The target is a phage protein of the N4 Gp49/phage Sf6 gene 66 family, from Pseudomonadota.

Target sequence: MTNESEIEAEIQATGKTAPRLTPDAIDATIVSEMYHVFPGTTLTICALTLRNGYIVTGESAAASPENFDANIGRKIARDNARNKIWGLEGYLLRERLSQV

Starting antibody Fv, numbered sequentially along each chain: VH: QVQLVQSGAEVKKPGASVKVSCKGSGYTFTSAFMHWVRQAPGQRLEWIGEIFPRLRPTKYNQKFKGRVTLTVDISASTAYMELSSLRSEDTAVYYCARLGFRSSLLFFDIWGQGTLVTVSS VL: DVVMTQSPLSLPVTPGEPASISCRSSFSLVYGKGKTLLNWYLQKPGQSPQLLIYGVSNRASGVPDRFSGSGSGTDFTLKISRVEAEDVGVYYCMQVVKDTFTFGQGTKVEIK

Structure prediction before any mutation:
């Protein structure tokens, strides 16, 4: 998943044009992001609001309080939330193609 | 192809400022953290700081304490690093690097070609 | 700050022979369950660094399988099973468990 931009760039360079989701399309769906760290835990939740108002969430948790880092936790939680958008956009693409 | 292309070499005098650019292409610029790393001659790589282009939050290595500013121009897909009050020990190659993710692991997956900044009297 | 210490700092090798590089950190690099945030980069002569290994043991795309990483907690090893001429350069370990990312000193691998 995390290498999607590199894979997409190589596909575009080889001239493949079949309809598919791209990393650019996924990222364009996100209009805002919010974070919460639950006090007394190592749990960070990221909420990404999509352009249609739908919200996806992702989380991260360190193994112990000593390993916790707020910025690392946010980065991981955000990536986990973003990864959920692929499934949603994939369903939407199939729905659009079925209506032709 | 994902690429980071940096501005050319700079020669500066002590006390001046330098602004290095890093243009990203082949990916959605606003979706990834941009980091800056430098390497003085014969020395290890040293992390300078990060910026997230979508929200513009920054974090800096404390070593550079008020001398470094990271900015972005989203319409140009370009990140900038400005280092002020230059000293001879700031002579280094400066790299931009994109932060990648895989399975909750973090790494610099794409690097710019580097920009040599020479500070001499 | 998390201090990263590599050894050896210089590693002359004969092509076809194995090489081994050690990296130690002053702080555990285990972030979450089963996630250890230690990466390896290679900087070939005249080039920028490139990702080699991420999360201790995962090879980056396009990295040959003669490269392998191992370790746990604070002690890590990068191995090259059979060194080739294109493997020369400086190898760096890097920690990303704390948001002040730090590199080891580098290990210069060169053909003797």
């Amino acid at each position: 998943m995390t290498n999607e931009s590199e894979i997409e760039a190589e596909i575009q360079a080889t001239g493949k044009t079949a309809p598919r989701l791209t990393p650019d399309a996924i990222d364009a769906t996100i209009v805002s992001e919010m974070y919460h760290v639950f006090p007394g835990t190592t749990l960070t939740i990221c909420a990404l609001t999509l352009r249609n108002g739908y919200i996806v969430t992702g989380e991260s948790a360190a193994a112990s309080p000593e390993n916790f880092d707020a910025n690392i936790g946010r980065k991981i939680a955000r990536d986990n939330a973003r990864n959920k958008i692929w499934g949603l956009e994939g369903y939407l693409l199939r729905e659009r193609l079925s209506q032709v | 192809q994902v690429q980071l292309v940096q501005s050319g070499a700079e020669v500066k005098k002590p006390g001046a400022s330098v602004k290095v650019s890093c243009k990203g292409s082949g990916y959605t610029f606003t979706s990834a953290f941009m980091h800056w790393v430098r390497q003085a001659p014969g020395q290890r790589l040293e992390w300078i700081g990060e910026i997230f282009p979508r929200l513009r939050p920054t974090k800096y290595n404390q070593k550079f304490k008020g001398r470094v500013t990271l900015t972005v121009d989203i319409s140009a897909s370009t990140a900038y690093m400005e280092l002020s009050s230059l000293r001879s020990e700031d002579t280094a190659v400066y790299y931009c690097a994109r932060l990648g993710f895989r399975s909750s692991l973090l790494f610099f997956d794409i690097w710019g070609q580097g920009t040599l900044v020479t500070v001499s009297s | 700050d998390v201090v990263m210490t590599q050894s050896p700092l210089s590693l002359p090798v004969t092509p076809g022979e194995p090489a081994s590089i050690s990296c130690r950190s002053s702080f555990s690099l285990v972030y979450g369950k089963g996630k250890t945030l230690l990466n390896w980069y290679l900087q070939k002569p005249g080039q920028s660094p490139q990702l080699l290994i991420y999360g201790v043991s995962n090879r980056a795309s396009g990295v040959p399988d003669r490269f392998s990483g191992s370790g746990s907690g604070t002690d890590f090893t990068l191995k090259i099973s059979r060194v080739e001429a294109e493997d020369v350069g400086v190898y760096y370990c890097m920690q990303v468990v704390k948001d002040t990312f730090t590199f080891g000193q580098g290990t210069k691998v060169e053909i003797k």

All structures and binding effects are computed rather than measured, and may be mistaken.

## Candidate 1

VH R102N accompanies VL Y31P/V96N. VL Tyr31 lies against target Ala62, Asn67, Phe68, Ile72 and Ile76 and shares a backbone hydrogen bond with Ala63; the other two residues only graze the target. The combination is predicted to be severely damaging, and no reliable complex emerges. Proline lacks both an aromatic ring and a backbone NH, making it the leading suspect.

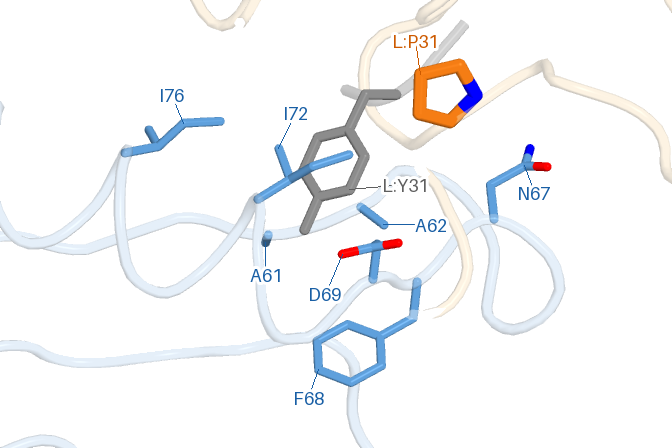
VL Y31P near target Ala62, Asn67 and Ile72, with the old side chain gray, the new orange and the target blue. Only one of the repeated predictions is pictured each time, with dashes for its possible hydrogen bonds; the text follows the consensus of the predictions, so the two can differ.

## Candidate 2

VH L106F changes a contact with target Ile72, and VL K98Y replaces a lysine hydrogen-bonded to the target backbone at Glu66 and Phe68. The pair is far inferior by the score and cannot be placed with confidence. Lost hydrogen bonds or crowding by the rings could be responsible.

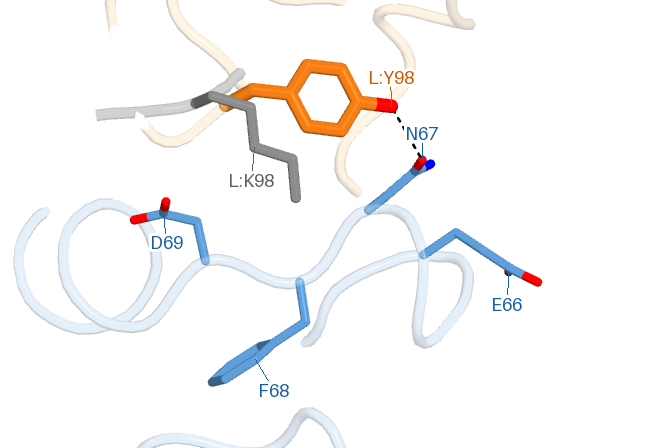
VL K98Y beside target Glu66 through Asp69.

## Candidate 3

VH F33Y/R102N alters a ring resting on target Lys75 and an arginine skimming target Thr2 and Asn3. The result is predicted to be advantageous and becomes the parent sequence. VH Tyr33 still meets the lysine, while VH Asn102 has no lasting partner, so the contacts do not explain the gain.

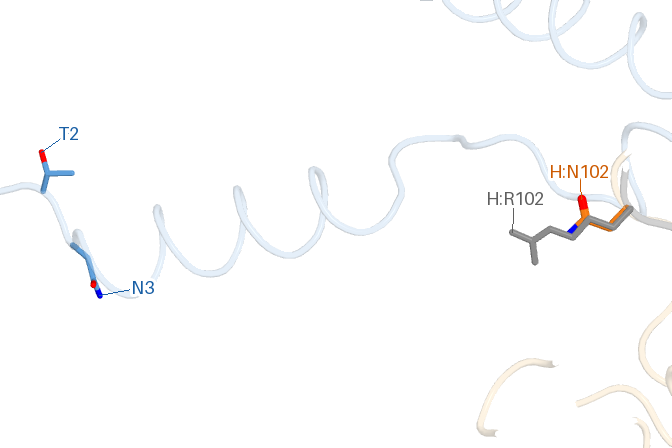
VH R102N with target Thr2 and Asn3.

## Candidate 4

VH F52K/L55Q/S104Q replaces residues touching target Arg78, Glu33 and, faintly, Ile76 and Asn80, respectively. The edits are predicted to be tolerated but are not kept. VH Lys52 forms a salt bridge with target Glu33 yet approaches the like-charged Arg78, VH Gln55 loosens its contact, and VH Gln104 fits more closely. These effects may cancel.

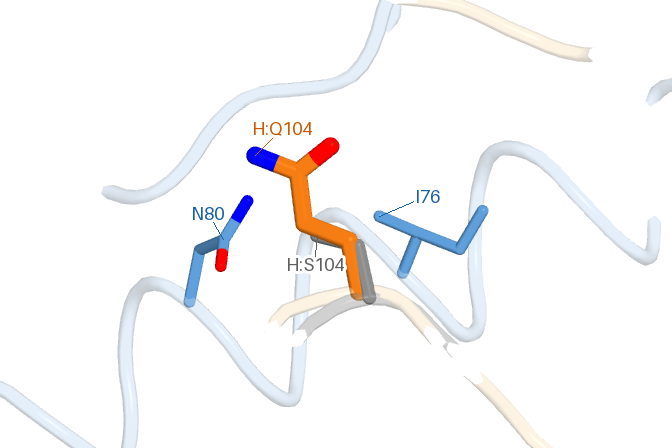
VH S104Q with target Ile76 and Asn80.

## Candidate 5

VH F101W enlarges a ring seated on target Lys75 and Asp79; VL V97Q changes a marginal contact with target Asn67, Asp69 and Ile72. This candidate is far inferior by the score. No dependable structure results, perhaps because one site cannot accommodate a larger side chain.

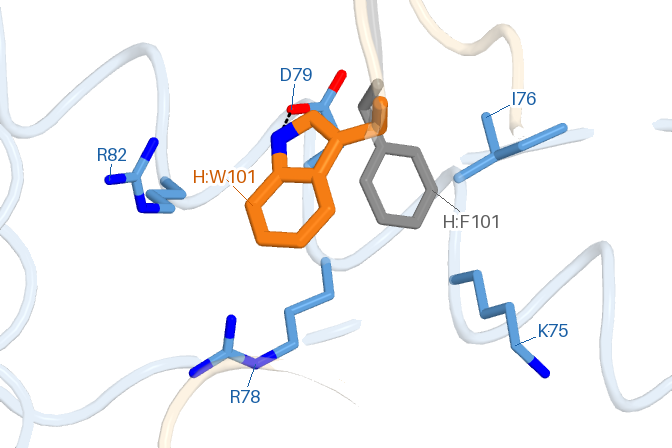
VH F101W near target Lys75, Arg78 and Asp79.

## Candidate 6

VH Y27G, at a faint contact with target Asp24, joins VL Y31W/D99S. VL Tyr31 covers target Ala62, Ile72 and Ile76, while VL Asp99 pairs with target Lys75 but sits near the like-charged Asp69. The set is level by the score, and the parent sequence stays. VL Trp31 preserves the packing, suggesting that another large aromatic fits. VL Ser99 gives up the salt bridge but hydrogen-bonds to target Asp69.

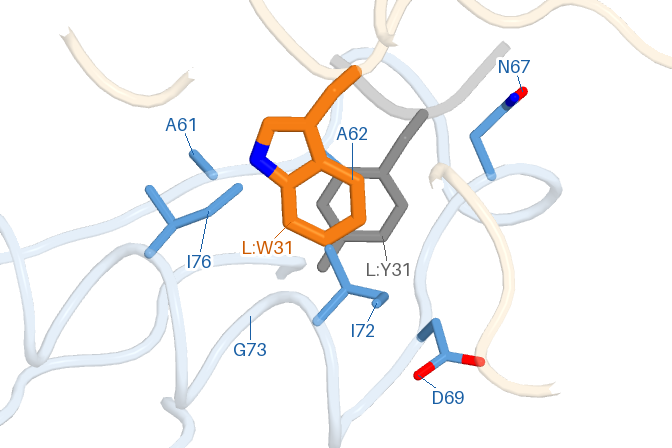
VL Y31W among target Ala62, Ile72 and Ile76.

## Candidate 7

VH Y27F/Y33R replaces tyrosines that brush target Asp24 and lean on target Lys75, respectively. The pair is predicted to be tolerated, without displacing the parent sequence. VH Arg33 still lies along target Lys75, and this packing may offset repulsion from that lysine and Arg78.

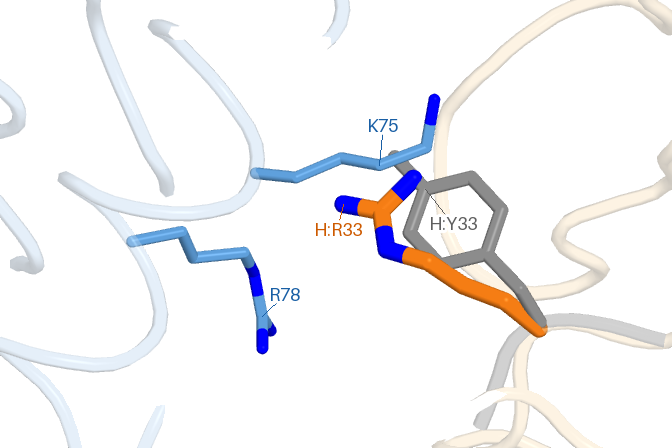
VH Y33R near target Lys75 and Arg78, with the old binder superposed on the new pose.

## Candidate 8

VH Y33Q removes the ring against target Lys75, and VL S28Y replaces a serine whose backbone bonds to target Asn67. Together they are predicted to be highly damaging. Without a credible complex, the loss cannot be assigned to either.

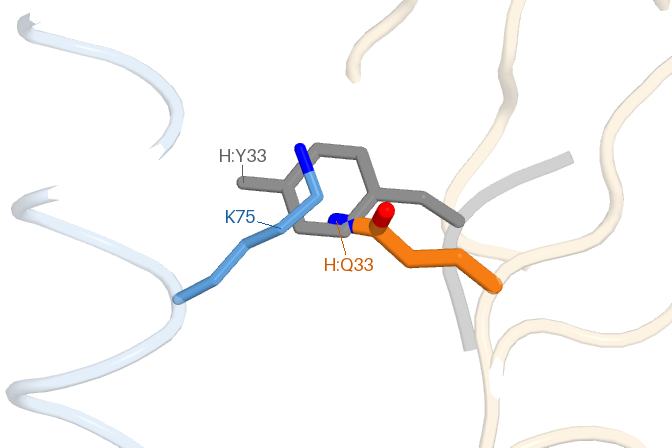
VH Y33Q beside target Lys75.

## Candidate 9

VH Y33D/P57E replaces the same tyrosine on target Lys75 and a proline with no persistent contact. Superior by the score, this becomes the parent sequence. VH Asp33 forms a salt bridge with target Lys75, and VH Glu57 with target Arg74, although VL Asp99 loses its own. Matching this basic helix face with acids probably helps, but neither edit is tested alone.

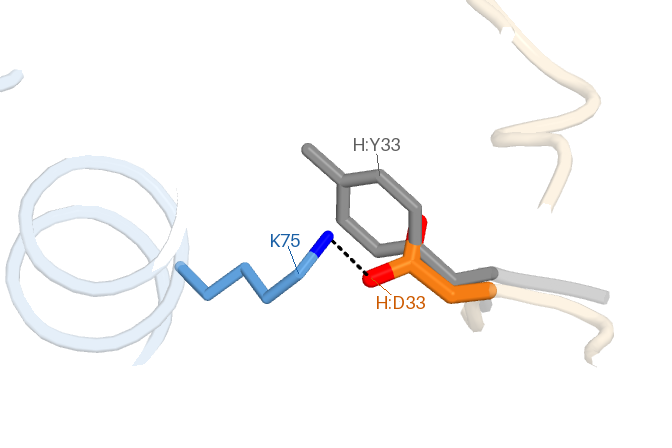
VH Y33D beside target Lys75.

## Candidate 10

VH F52L comes with VL Y31N/D99N. VH Phe52 contacts target Glu33 and Arg78, VL Tyr31 covers the target's nonpolar Ala62, Ile72 and Ile76, and VL Asp99 bonds to target Asp69 and Asn71. The trio is predicted to be severely damaging, leaving the binding mode uncertain. Removing two rings plausibly sacrifices too much packing.

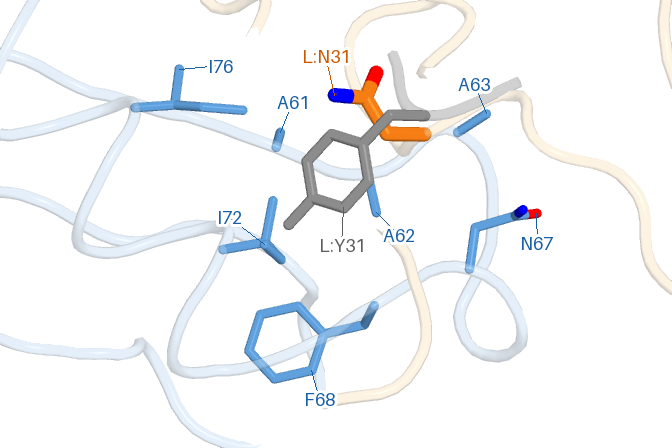
VL Y31N, overlaid on the earlier pose, near target Ala62, Ile72 and Ile76.

## Candidate 11

VL V30T/L37V alters a valine whose backbone bonds to target Asn67 and a leucine just reaching target Ile72. By the score, the result is far inferior. VL Thr30 keeps its bond, but VL Val37 and Tyr31 lose target Ile72, and VL Lys98 loses its bonds to the target backbone. The original residues may support the shape of these binder loops.

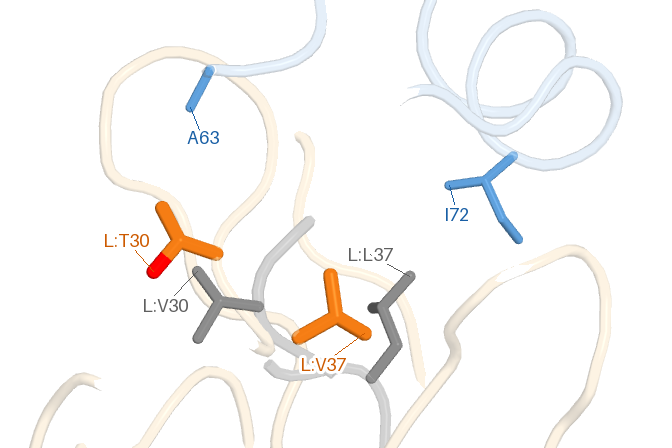
VL V30T/L37V with target Ala63 and Ile72.

## Candidate 12

VH S104Q and VL D99S replace side chains hydrogen-bonded to target Asn80 and Asn71, respectively. They are predicted to be tolerated and are not carried forward. VH Gln104 trades its bond for packing against target Ile76 and Asn80, while VL Ser99 keeps its bond and sheds both its charge and its contact with target Ile72. The exchanges appear balanced.

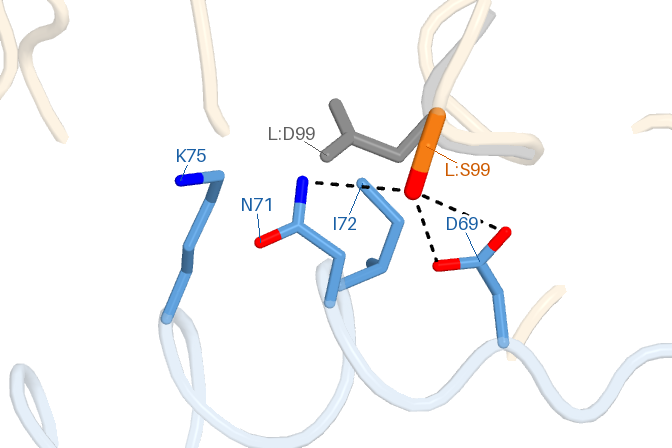
VL D99S near target Asp69, Asn71 and Ile72.

## Candidate 13

VH S31L and VL S28L/Y31F change serines bonded to target Asp27 and Asn67, respectively, and the tyrosine over target Ala62, Ile72 and Ile76. The candidate is far inferior by the score. The binder shifts and neither leucine retains the hydrogen bond, although VL Phe31 still packs. Lost polar anchoring is a plausible cause.

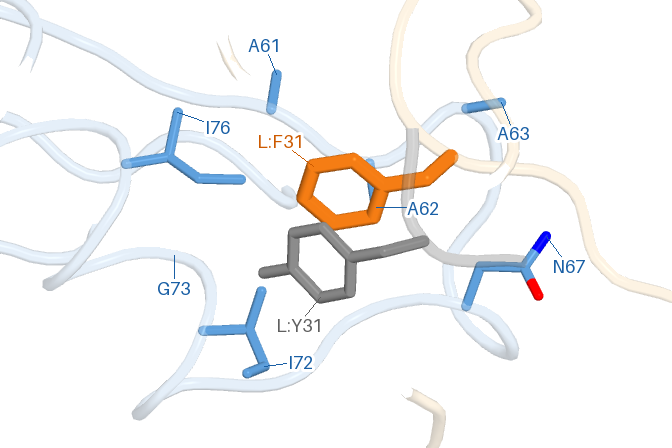
VL Y31F among target Ala61, Ala62 and Ile76.

## Candidate 14

VH F52N removes the ring on target Glu33 and Arg78, and VL G32I replaces a glycine skirting target Ala61 to Ala63. The outcome is equivalent by the score, so the parent sequence stands. VH Asn52 makes little contact, but VL Ile32 reaches target Ile76, possibly compensating.

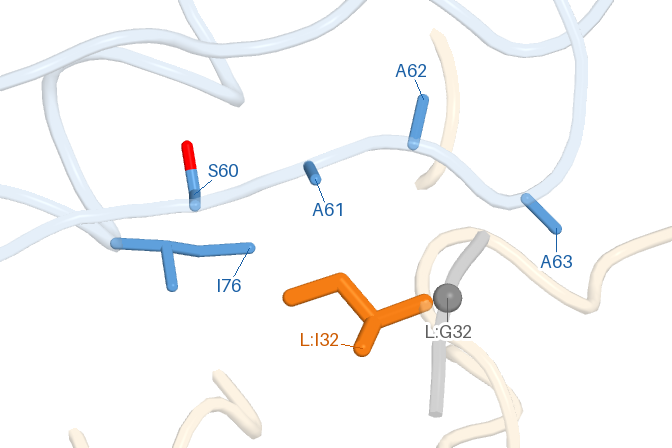
VL G32I with target Ser60 through Ala63 and Ile76.

## Candidate 15

The edits are VL F27Q/V30H/D99T. VL Phe27 rests on target Glu66 and Asn67, VL Val30 bonds to the latter through its backbone, and VL Asp99 sits near target Asp69. The set is predicted to be advantageous and becomes the parent sequence. VL Gln27 adds a hydrogen bond to target Asn67, VL His30 retains the backbone bond, and VL Thr99 bonds to target Asp69 and Asn71. Added bonds and reduced repulsion may act together, since removing this charge brings no net gain in candidates 6 and 12.

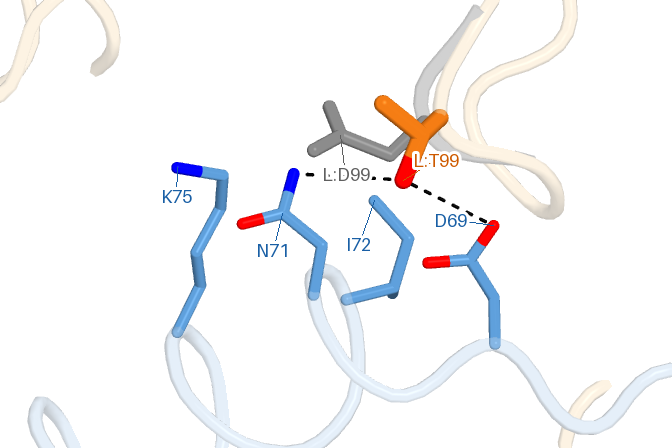
VL D99T near target Asp69, Asn71 and Lys75.

## Candidate 16

VH L99Q/S104G changes contacts with target Lys75 and Asn80, while VL Y31R replaces the ring spanning target Ser60 to Ala62 and Ile76. These edits are predicted to be severely damaging and yield no trustworthy complex. A charge on that largely nonpolar patch is a likely cost, though the VH edits may contribute.

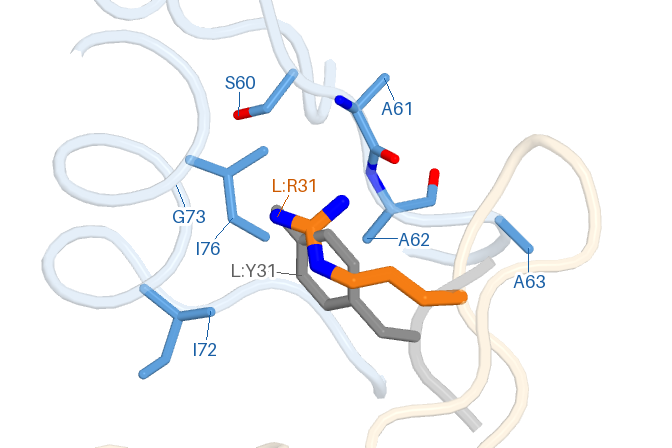
VL Y31R among target Ser60, Ala61, Ala62 and Ile76.

## Candidate 17

VH Y27L alters a glancing contact with target Asp24, and VL T99A removes the hydroxyl bonded to target Asp69 and Asn71. The pair is inferior by the score. VH Leu27 has no stable contact and VL Ala99 retains only its backbone bond, suggesting that a polar side chain matters at the latter site.

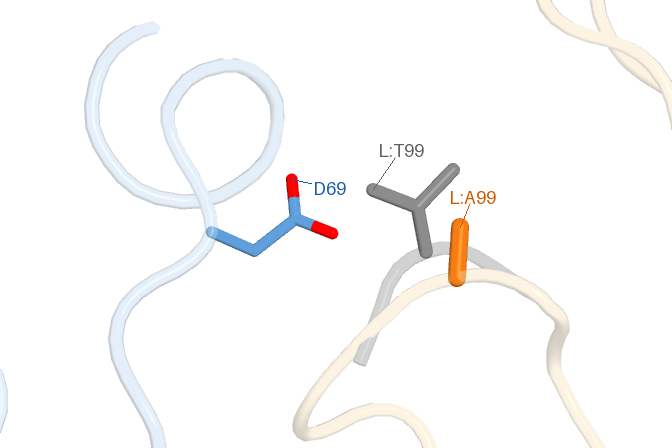
VL T99A beside target Asp69, with the old binder superposed on the new pose.

## Candidate 18

VH T28G/E50R replaces a threonine engaging target Asp24 and Asp27 and a glutamate paired with target Lys75. The change is predicted to be damaging. VH Gly28 keeps only a backbone bond, and VH Arg50, though still bonded to target Asn71, puts positive charge beside Lys75. Either could explain the decline.

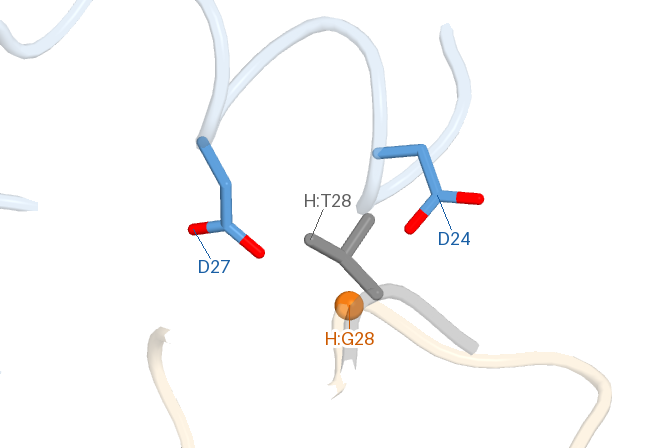
VH T28G near target Asp24 and Asp27, with the old binder superposed on the new pose.

## Final design and target preferences

Candidate 15 is the best overall and far superior to the start by the score. It carries VH F33D/P57E/R102N and VL F27Q/V30H/D99T.

Final sequence: VH: QVQLVQSGAEVKKPGASVKVSCKGSGYTFTSADMHWVRQAPGQRLEWIGEIFPRLRETKYNQKFKGRVTLTVDISASTAYMELSSLRSEDTAVYYCARLGFNSSLLFFDIWGQGTLVTVSS VL: DVVMTQSPLSLPVTPGEPASISCRSSQSLHYGKGKTLLNWYLQKPGQSPQLLIYGVSNRASGVPDRFSGSGSGTDFTLKISRVEAEDVGVYYCMQVVKTTFTFGQGTKVEIK

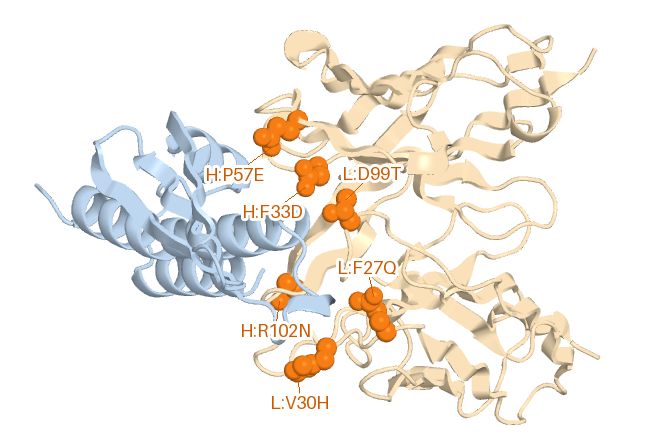
The final complex, with the target pale blue, the binder pale orange and side chains differing from the start as orange spheres.

The predictions favor acids at VH 33, 50 and 57, facing target Lys75 and Arg74, and neutral hydrogen-bonding side chains at VL 27 and 99, facing target Asn67, Asp69 and Asn71. They also favor tyrosine or tryptophan at VL 31 over target Ala62 and Ile76, VL Lys98 against the target backbone, VH Phe101 on target Lys75 and Asp79, and small hydroxyl residues at VH 28 and 31 near target Asp24 and Asp27. VH 52 appears more permissive.

The predictions argue against nonaromatic residues at VL 31, bulky ones at VL 28, alanine at VL 99, positive charge at VH 50 and even the conservative pair VL V30T/L37V. Because every candidate combines edits, preferences at single positions remain inferences.